User: The target is mouse RanBP-type and C3HC4-type zinc finger-containing protein 1.

Target sequence: GPLGSPEPVGWQCPGCTFINKPTRPGCEMCCRARPETYQIPASYQPDEEERARLAGEEEALRQYQQ

Starting antibody Fv, numbered sequentially along each chain (H: heavy, L: light, target residues unprefixed): VH: QVQLQQPGAELVKPGASVKLSCKASGYTSTFAYIHWVKQRPGRGLEWIGRILIDSGITAYNEKFKSKATLTVDKPSSTAYMALSSLTSADSAVYYCARVDFYGNIQNWYWGQGTTLTVSS VL: QAVVTQESALTTSPGETVTLTCRSSTGAVTEDNWPNWVQEKPDHLFTGLIGGTSKRLPGVPARFSGSLIGDKAALTITGGQTEDEAIYFCALVIGLDNVFGGGTKLTVL

Here is the predicted structure of the unmutated complex.
């Protein structure tokens, strides 16, 4: 392809093709979950809302595992 | 745990509108879906639509596009479904169901339903 | 409009294994249809069981498992209990829609 075409940042929903931010655990368009094979890029910088959500998800997981 | 609270019953007259609520309590996150589902005796479950809480993006069953409007009030953790031009066919139990994600698992939480009676 | 079809009723006995199925009018059920299973008990008590093909929700007993069998989604109850008597619904994501089946009434005798 042409030099300089940006790669999409995030994961493409396998069912509806919408490209979702890396930290989204589910598709914004169709509610299918993020594929298990997707790895959030190590260089990705979550914004403040994303960091708060991720912290809450970690806490919820700890509560379920108790 | 997340708990969903819905009013137990609503009684309304034909031709009116109603706004049904679904309030989440306990732990909540900003990324979640609220689905709305209609149940009539002997007719199983009918999916009405869903709303993504953080963006407000909606999807509707075509059958309900002219009947239902989904909204969310993030500060109060409350989702709403407005039903318009009510008829006796709208008499049913209406559930909200919230989907949160923990890792690769979808967690579904169901409300206890609101019984809507449309009667003269 | 897509139709999702389930057995209307099934009967089993305590300790037996039973499999409920979920078929789509649009073709074979795949992982991309994200099959979900939910249990309804009296009075209108809904409990999620499976959140995508085989992903058992937290707290759901291990005797419940989800899978794809042939062209259908399936819920298998291994070693069924009397408290498993309930109505079981599946839902599939088809396009952008969620589509529920008619529900299977499971009787445990």
């Amino acid at each position: 392809g042409p030099l300089g075409s940006p790669e999409p940042v995030g994961w493409q929903c396998p069912g509806c093709t919408f490209i979702n931010k890396p930290t989204r655990p589910g598709c914004e368009m169709c509610c299918r979950a993020r594929p298990e094979t997707y790895q959030i890029p190590a260089s990705y910088q979550p914004d403040e809302e994303e960091r708060a959500r991720l912290a809450g998800e970690e806490e919820a997981l700890r509560q379920y595992q108790q | 745990q997340v708990q969903l609270q819905q009013p137990g019953a609503e009684l309304v007259k034909p031709g009116a509108s109603v706004k049904l609520s679904c309030k989440a309590s306990g732990y909540t996150s900003t990324f979640a879906y609220i689905h709305w589902v209609k149940q009539r005796p002997g007719r199983g479950l009918e999916w009405i639509g869903r709303i993504l809480i953080d963006s407000g993006i909606t999807a509707y069953n075509e059958k309900f596009k002219s009947k239902a409007t989904l909204t969310v009030d993030k500060p109060s953790s409350t989702a709403y479904m407005a039903l318009s031009s009510l008829t006796s066919a709208d008499s049913a139990v209406y559930y909200c169901a919230r989907v949160d994600f923990y890792g690769n698992i979808q967690n579904w939480y169901w409300g206890q339903g609101t019984t809507l009676t449309v009667s003269s | 409009q897509a139709v999702v079809t389930q057995e209307s009723a099934l009967t089993t006995s305590p300790g037996e294994t039973v499999t409920l199925t979920c078929r789509s009018s649009t073709g074979a059920v795949t992982e991309d249809n994200w099959p979900n299973w939910v249990q309804e008990k009296p009075d209108h008590l809904f409990t999620g069981l499976i959140g995508g093909t085989s992903k058992r929700l937290p707290g759901v007993p291990a005797r419940f498992s989800g899978s794809l069998i042939g062209d259908k989604a399936a819920l298998t109850i291994t070693g069924g209990q009397t408290e498993d008597e309930a109505i079981y619904f599946c839902a599939l994501v088809i396009g952008l829609d969620n589509v529920f089946g008619g529900g299977t009434k499971l009787t445990v005798l």

Expert: All structures and effects on binding here are computed, judged from a model's prediction of the interface rather than measured.

User: What does H:Tyr102Pro do in CDR-H3?

Expert: Predicted affinity rises, making this the incumbent. The tyrosine lies against Ala60 and Tyr64 in the target's helix, whereas proline makes no lasting contact. H:Asn104 gains a hydrogen bond to the Arg34 backbone, so proline may help by shaping the loop.

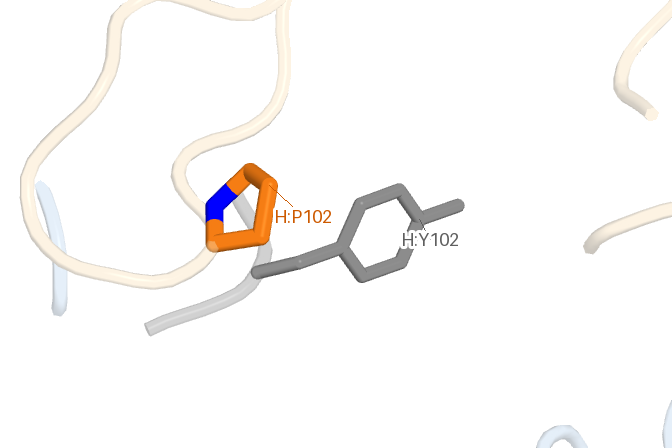
H:Tyr102Pro, with no target residue near enough to draw; close-ups show old side chains gray, new ones orange and target residues blue. Here and below, any dashes link polar atoms that lie close in one sampled model; only those that persist from model to model count as bonds in the text.

User: What about H:Arg50Ser in CDR-H2?

Expert: The predicted effect is negative, so arginine stays. It hydrogen-bonds to the Met29 backbone and rests against Cys30 and Cys31. Serine appears too short to reach them, and L:Leu96 also loses touch with Cys30.

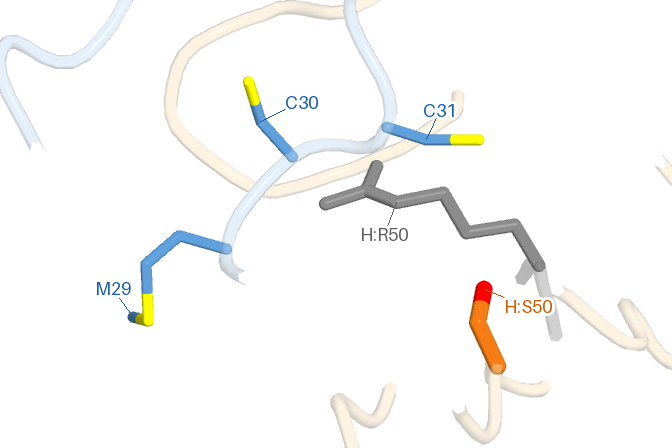
H:Arg50Ser beside Met29, Cys30 and Cys31.

User: And reversing a charge in CDR-L2 with L:Lys55Asp?

Expert: That design is less likely to bind, by the model, and is dropped. Lysine forms a salt bridge with Glu36. Aspartate, shorter and negative like Glu36, finds no partner.

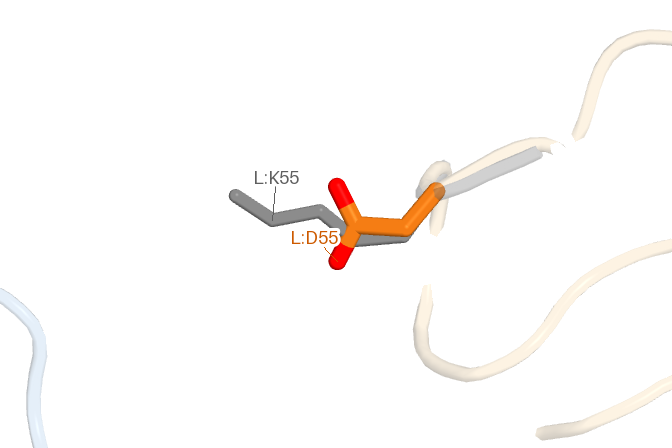
L:Lys55Asp, with no target residue within drawing range.

User: How does H:Tyr27Trp fare in CDR-H1?

Expert: Predicted affinity rises sharply, and this becomes the incumbent. The tyrosine has no stable contact at this stage, while tryptophan hydrogen-bonds to Tyr64. Neighbouring H:Thr28 now bonds to the Gly56 backbone and nestles against Gly56 and Glu59, though L:Leu96 leaves Met29. The larger ring seems to seat the loop on the helix.

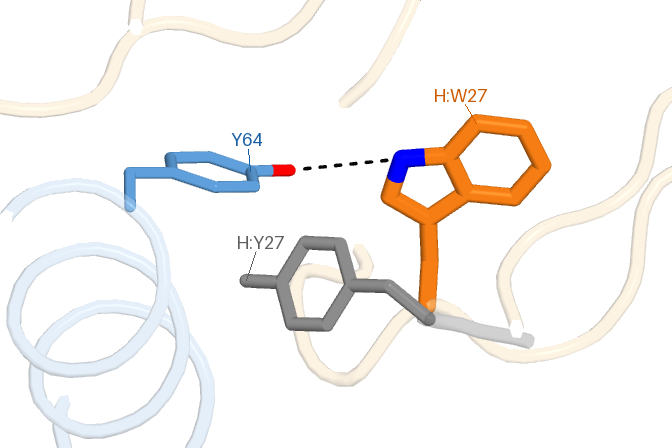
H:Tyr27Trp with Tyr64.

User: Does H:Ser29Asn, in the same loop, change anything?

Expert: The predicted effect is strongly negative, and serine is kept. Serine only grazes the helix around Gly56 to Tyr64, and asparagine brushes it further back, from Ala52 to Glu57. H:Phe31 gains a backbone bond to Glu57, but H:Trp27 loses its bond to Tyr64 and H:Thr28 leaves Gly56. The extra bulk probably displaces the loop.

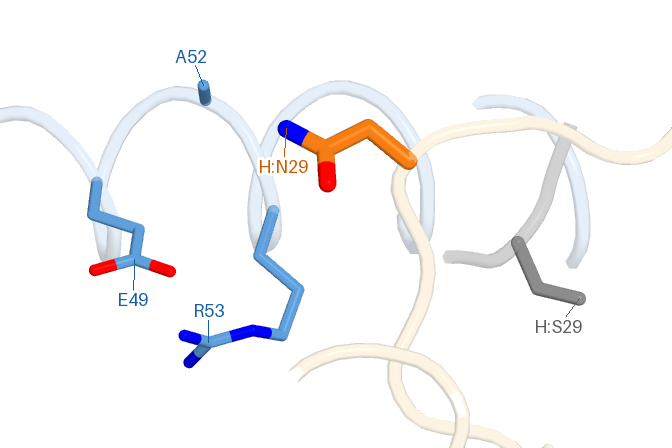
H:Ser29Asn near Glu49, Ala52 and Arg53.

User: What happens with H:Thr30Val + H:Phe101Leu + H:Asn104Ser?

Expert: By the model, this design is far less likely to bind, so the incumbent stands. Valine meets Glu57, where threonine merely skims Arg53. In CDR-H3, leucine keeps little of phenylalanine's contact with Pro25, Gly26, Cys31 and Ala33, and serine lacks asparagine's bond to the Arg34 backbone. The H:Trp27 bond and H:Thr28's hold on Gly56 also go. No single edit can be blamed.

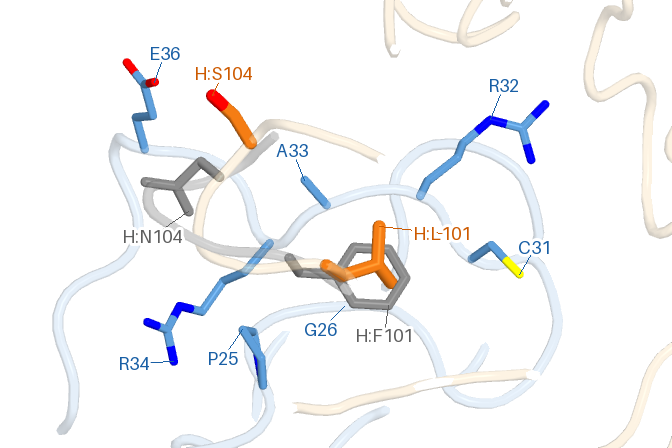
H:Phe101Leu + H:Asn104Ser, with Pro25, Gly26, Cys31 to Arg34, and Glu36.

User: What about a neutral residue in CDR-L2, L:Lys55Thr?

Expert: Predicted affinity falls steeply, and lysine remains. It lies against Glu36, while threonine only brushes Tyr64. That tyrosine trades its hydrogen bonds with H:Trp27 and H:Asp100 for contacts with H:Ile105 and the L:Arg56 backbone, apparently a poor exchange.

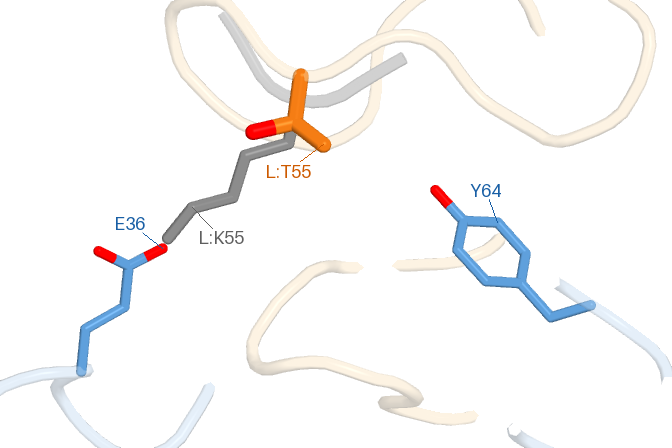
L:Lys55Thr with Glu36 and Tyr64.

User: And L:Trp34Glu in CDR-L1?

Expert: The predicted effect is about neutral, and the incumbent is unchanged. Tryptophan covers Arg32 and Ala33; glutamate still touches Arg32 and hydrogen-bonds to the Ala33 backbone. H:Asn104 shifts its bond from Arg34's backbone to its side chain and leaves Glu36. Polar contact seems to make up for the lost ring.

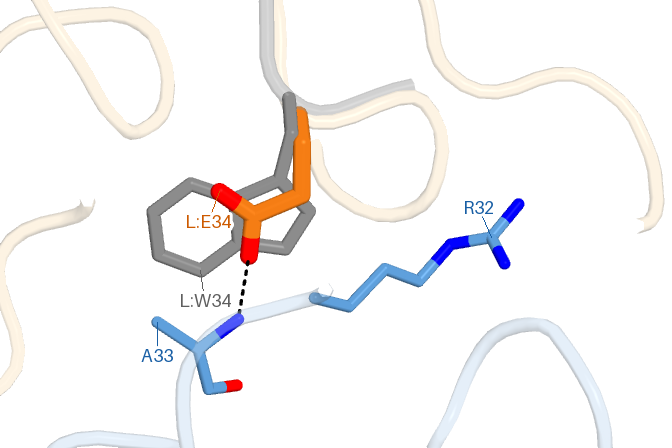
L:Trp34Glu beside Arg32 and Ala33.

User: What comes of H:Ile57Pro in CDR-H2?

Expert: Predicted affinity holds roughly level, and the edit is not adopted. Isoleucine hardly reaches Glu28 and proline makes no lasting contact, so there is probably little to lose here.

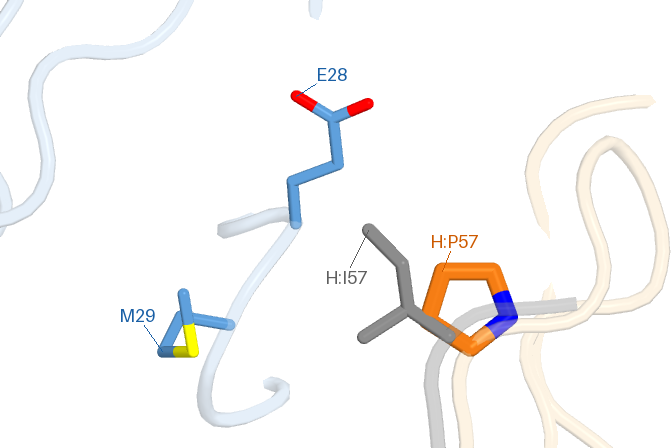
H:Ile57Pro near Glu28 and Met29.

User: How about the opposite swap, L:Pro58Ile, just past L:Lys55?

Expert: The predicted effect is heavily negative, so proline stays. Both residues rest against Tyr64, and the only other change separates the like charges of H:Asp54 and Glu49. The contacts don't explain this result.

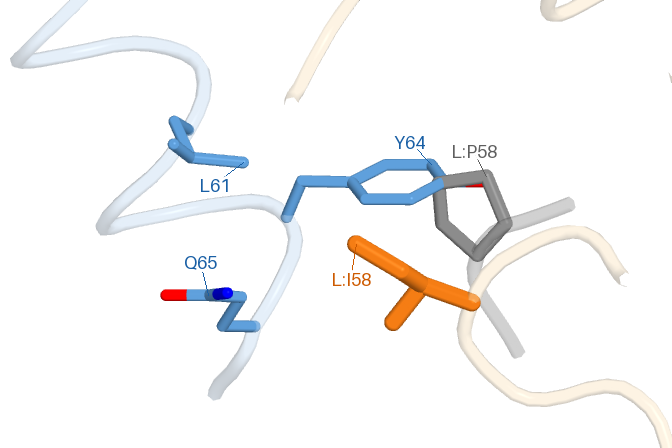
L:Pro58Ile with Leu61, Tyr64 and Gln65.

User: What does H:Phe101Asn do by itself?

Expert: The design is much less likely to bind, by the model, and is discarded. Phenylalanine spans Pro25, Gly26, Cys31 and Ala33, but asparagine reaches only Pro25 and Ala33. H:Trp27 and H:Thr28 again lose their bonds to Tyr64 and Gly56. This largely nonpolar patch seems to favor a broad ring, which also fits the round with leucine here.

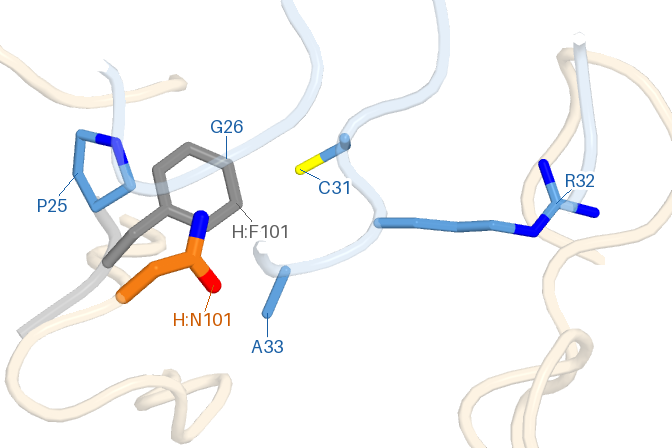
H:Phe101Asn with Pro25, Gly26, Cys31, Arg32 and Ala33.

User: And H:Trp27Pro + H:Pro102Ile + L:Trp34Tyr?

Expert: Predicted affinity falls, leaving the incumbent in place. H:Pro27 cannot donate tryptophan's hydrogen bond to Tyr64, and H:Thr28 slips off Gly56 and Glu59. H:Ile102 adds Leu61 to the Tyr64 contact that proline makes by now, while L:Tyr34 keeps Ala33 but loses Arg32. Removing H:Trp27 is a plausible cause, though this round doesn't isolate it.

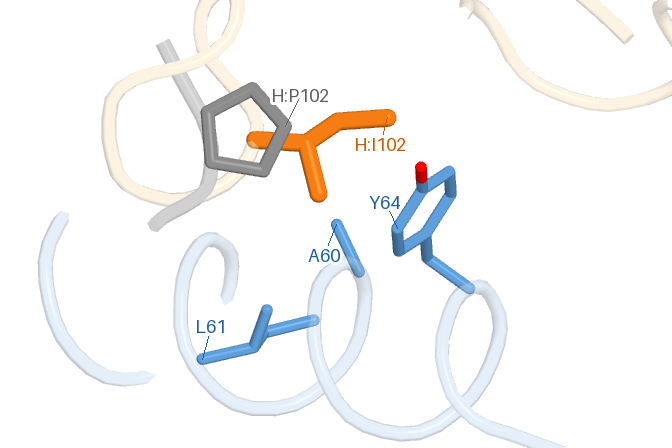
H:Pro102Ile with Ala60, Leu61 and Tyr64.

User: How does L:Lys55Asn compare?

Expert: The predicted effect is negative, and lysine is retained. Asparagine loses the contact with Glu36 and makes no other. Aspartate, threonine and asparagine all lack lysine's length and positive charge, so either property, or both, may matter.

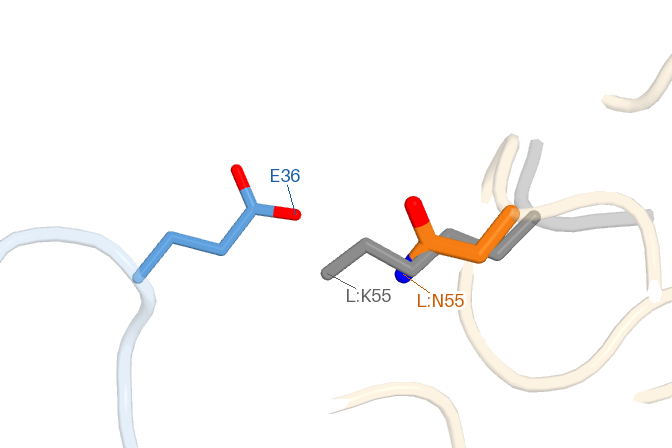
L:Lys55Asn with Glu36.

User: What about H:Thr28Asp in CDR-H1?

Expert: The model makes this design less likely to bind, so threonine stays. It hydrogen-bonds to the Gly56 and Ala60 backbones and fits against Gly56 and Glu59. Aspartate only skims the helix, and Tyr64 loses H:Trp27 and H:Asp100. A carboxylate cannot donate bonds as a hydroxyl does, and Glu59 may repel it.

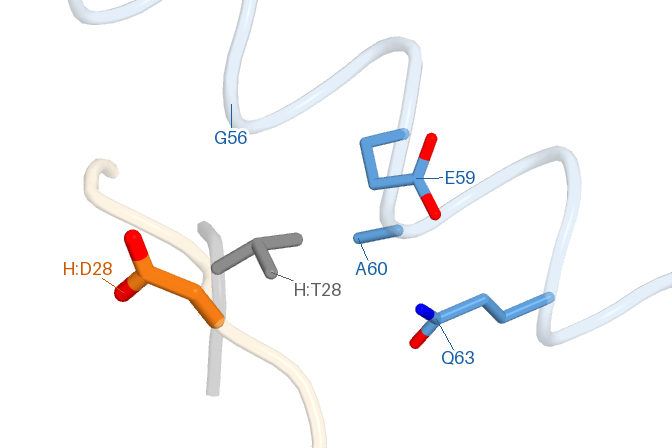
H:Thr28Asp with Gly56, Glu59, Ala60 and Gln63.

User: What is the result of H:Tyr33Phe + L:Trp34Glu + L:Gly95Pro?

Expert: Predicted affinity rises, and all three edits enter the incumbent. In CDR-H1, phenylalanine gives up tyrosine's bonds to the backbone of Cys27 to Met29, but lies against Glu28 and Cys31, while H:Arg50 leaves Cys31. L:Glu34 again bonds to the Ala33 backbone, and H:Asn104 to the Arg34 side chain. L:Pro95 keeps glycine's backbone bond to Arg32 and may stiffen CDR-L3. Since L:Trp34Glu alone is neutral, the gain presumably involves the other edits, but neither is tested separately.

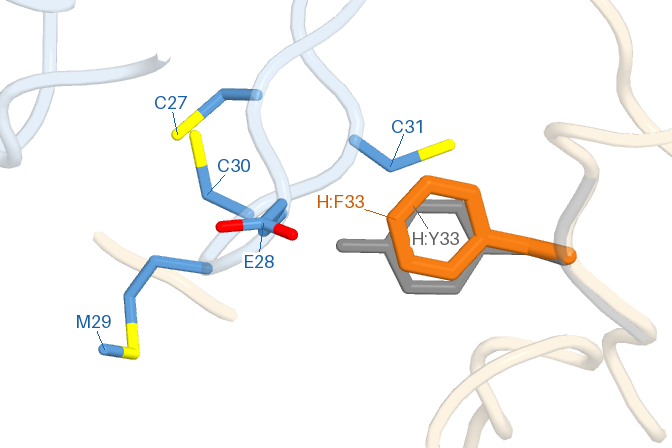
H:Tyr33Phe beside Cys27 to Cys31.

User: And H:Asn104Lys in CDR-H3?

Expert: The predicted effect is strongly negative, and asparagine is kept. It hydrogen-bonds to Arg34, whereas lysine finds no partner, perhaps because arginine's positive charge repels it. H:Trp27 also loses its bond to Tyr64, and H:Thr28 loosens from Gly56 and Ala60.

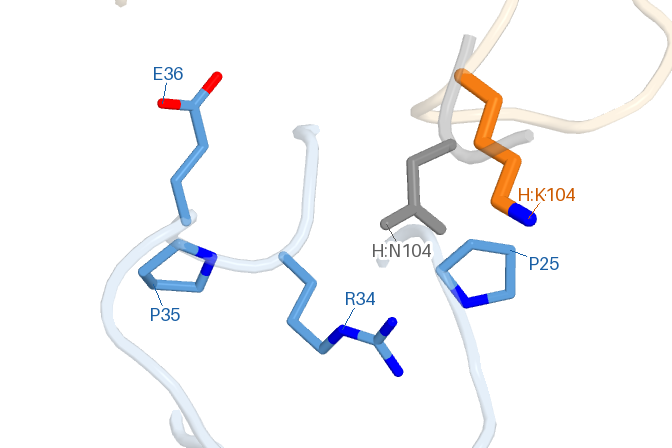
H:Asn104Lys with Pro25, Arg34, Pro35 and Glu36.

User: Which design is best overall?

Expert: The incumbent, carrying H:Tyr27Trp + H:Tyr33Phe + H:Tyr102Pro + L:Trp34Glu + L:Gly95Pro. By the model, it is far more likely to bind than the starting design, and its interface is predicted with confidence.

Its sequence: VH: QVQLQQPGAELVKPGASVKLSCKASGWTSTFAFIHWVKQRPGRGLEWIGRILIDSGITAYNEKFKSKATLTVDKPSSTAYMALSSLTSADSAVYYCARVDFPGNIQNWYWGQGTTLTVSS VL: QAVVTQESALTTSPGETVTLTCRSSTGAVTEDNEPNWVQEKPDHLFTGLIGGTSKRLPGVPARFSGSLIGDKAALTITGGQTEDEAIYFCALVIPLDNVFGGGTKLTVL

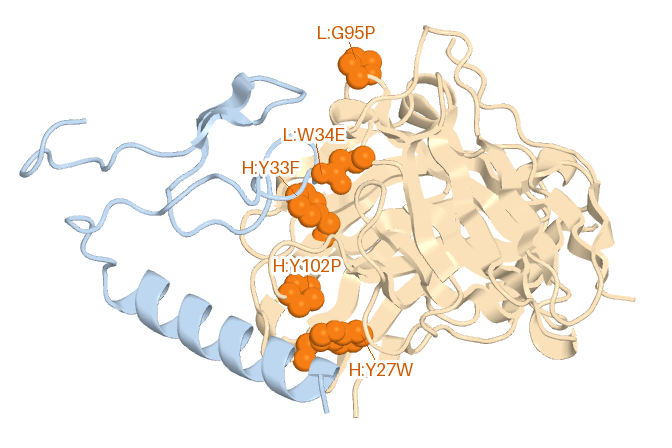
The whole final complex, target pale blue and binder pale orange, with side chains that differ from the start as orange spheres.

User: What does this target want from a binder?

Expert: The predictions favor holding its helix and its loop region together. On the helix, they favor tryptophan at H:27 bonding to Tyr64, a small hydroxyl side chain at H:28 against Gly56 and Ala60, and a small residue at H:29. H:Asp100 and the prolines at H:102 and L:58 also surround Tyr64.

On the loops, they favor an aromatic ring at H:101 over Pro25 and Gly26, a long hydrogen-bond donor at H:50 for the Met29 backbone, a neutral polar residue at H:104 beside Arg34, and a long positive side chain at L:55 facing Glu36. L:34 accepts tryptophan or glutamate, and H:57 tolerates proline. H:Phe33 and L:Pro95 have support only in combination.

They disfavor placing like charges beside Arg34, Glu36 or Glu59, shrinking H:50, L:55 or H:101, and putting isoleucine at L:58. Most of the steepest predicted falls coincide with loss of the bond between H:Trp27 and Tyr64, even when the edit lies in another loop, so that bond appears especially worth preserving.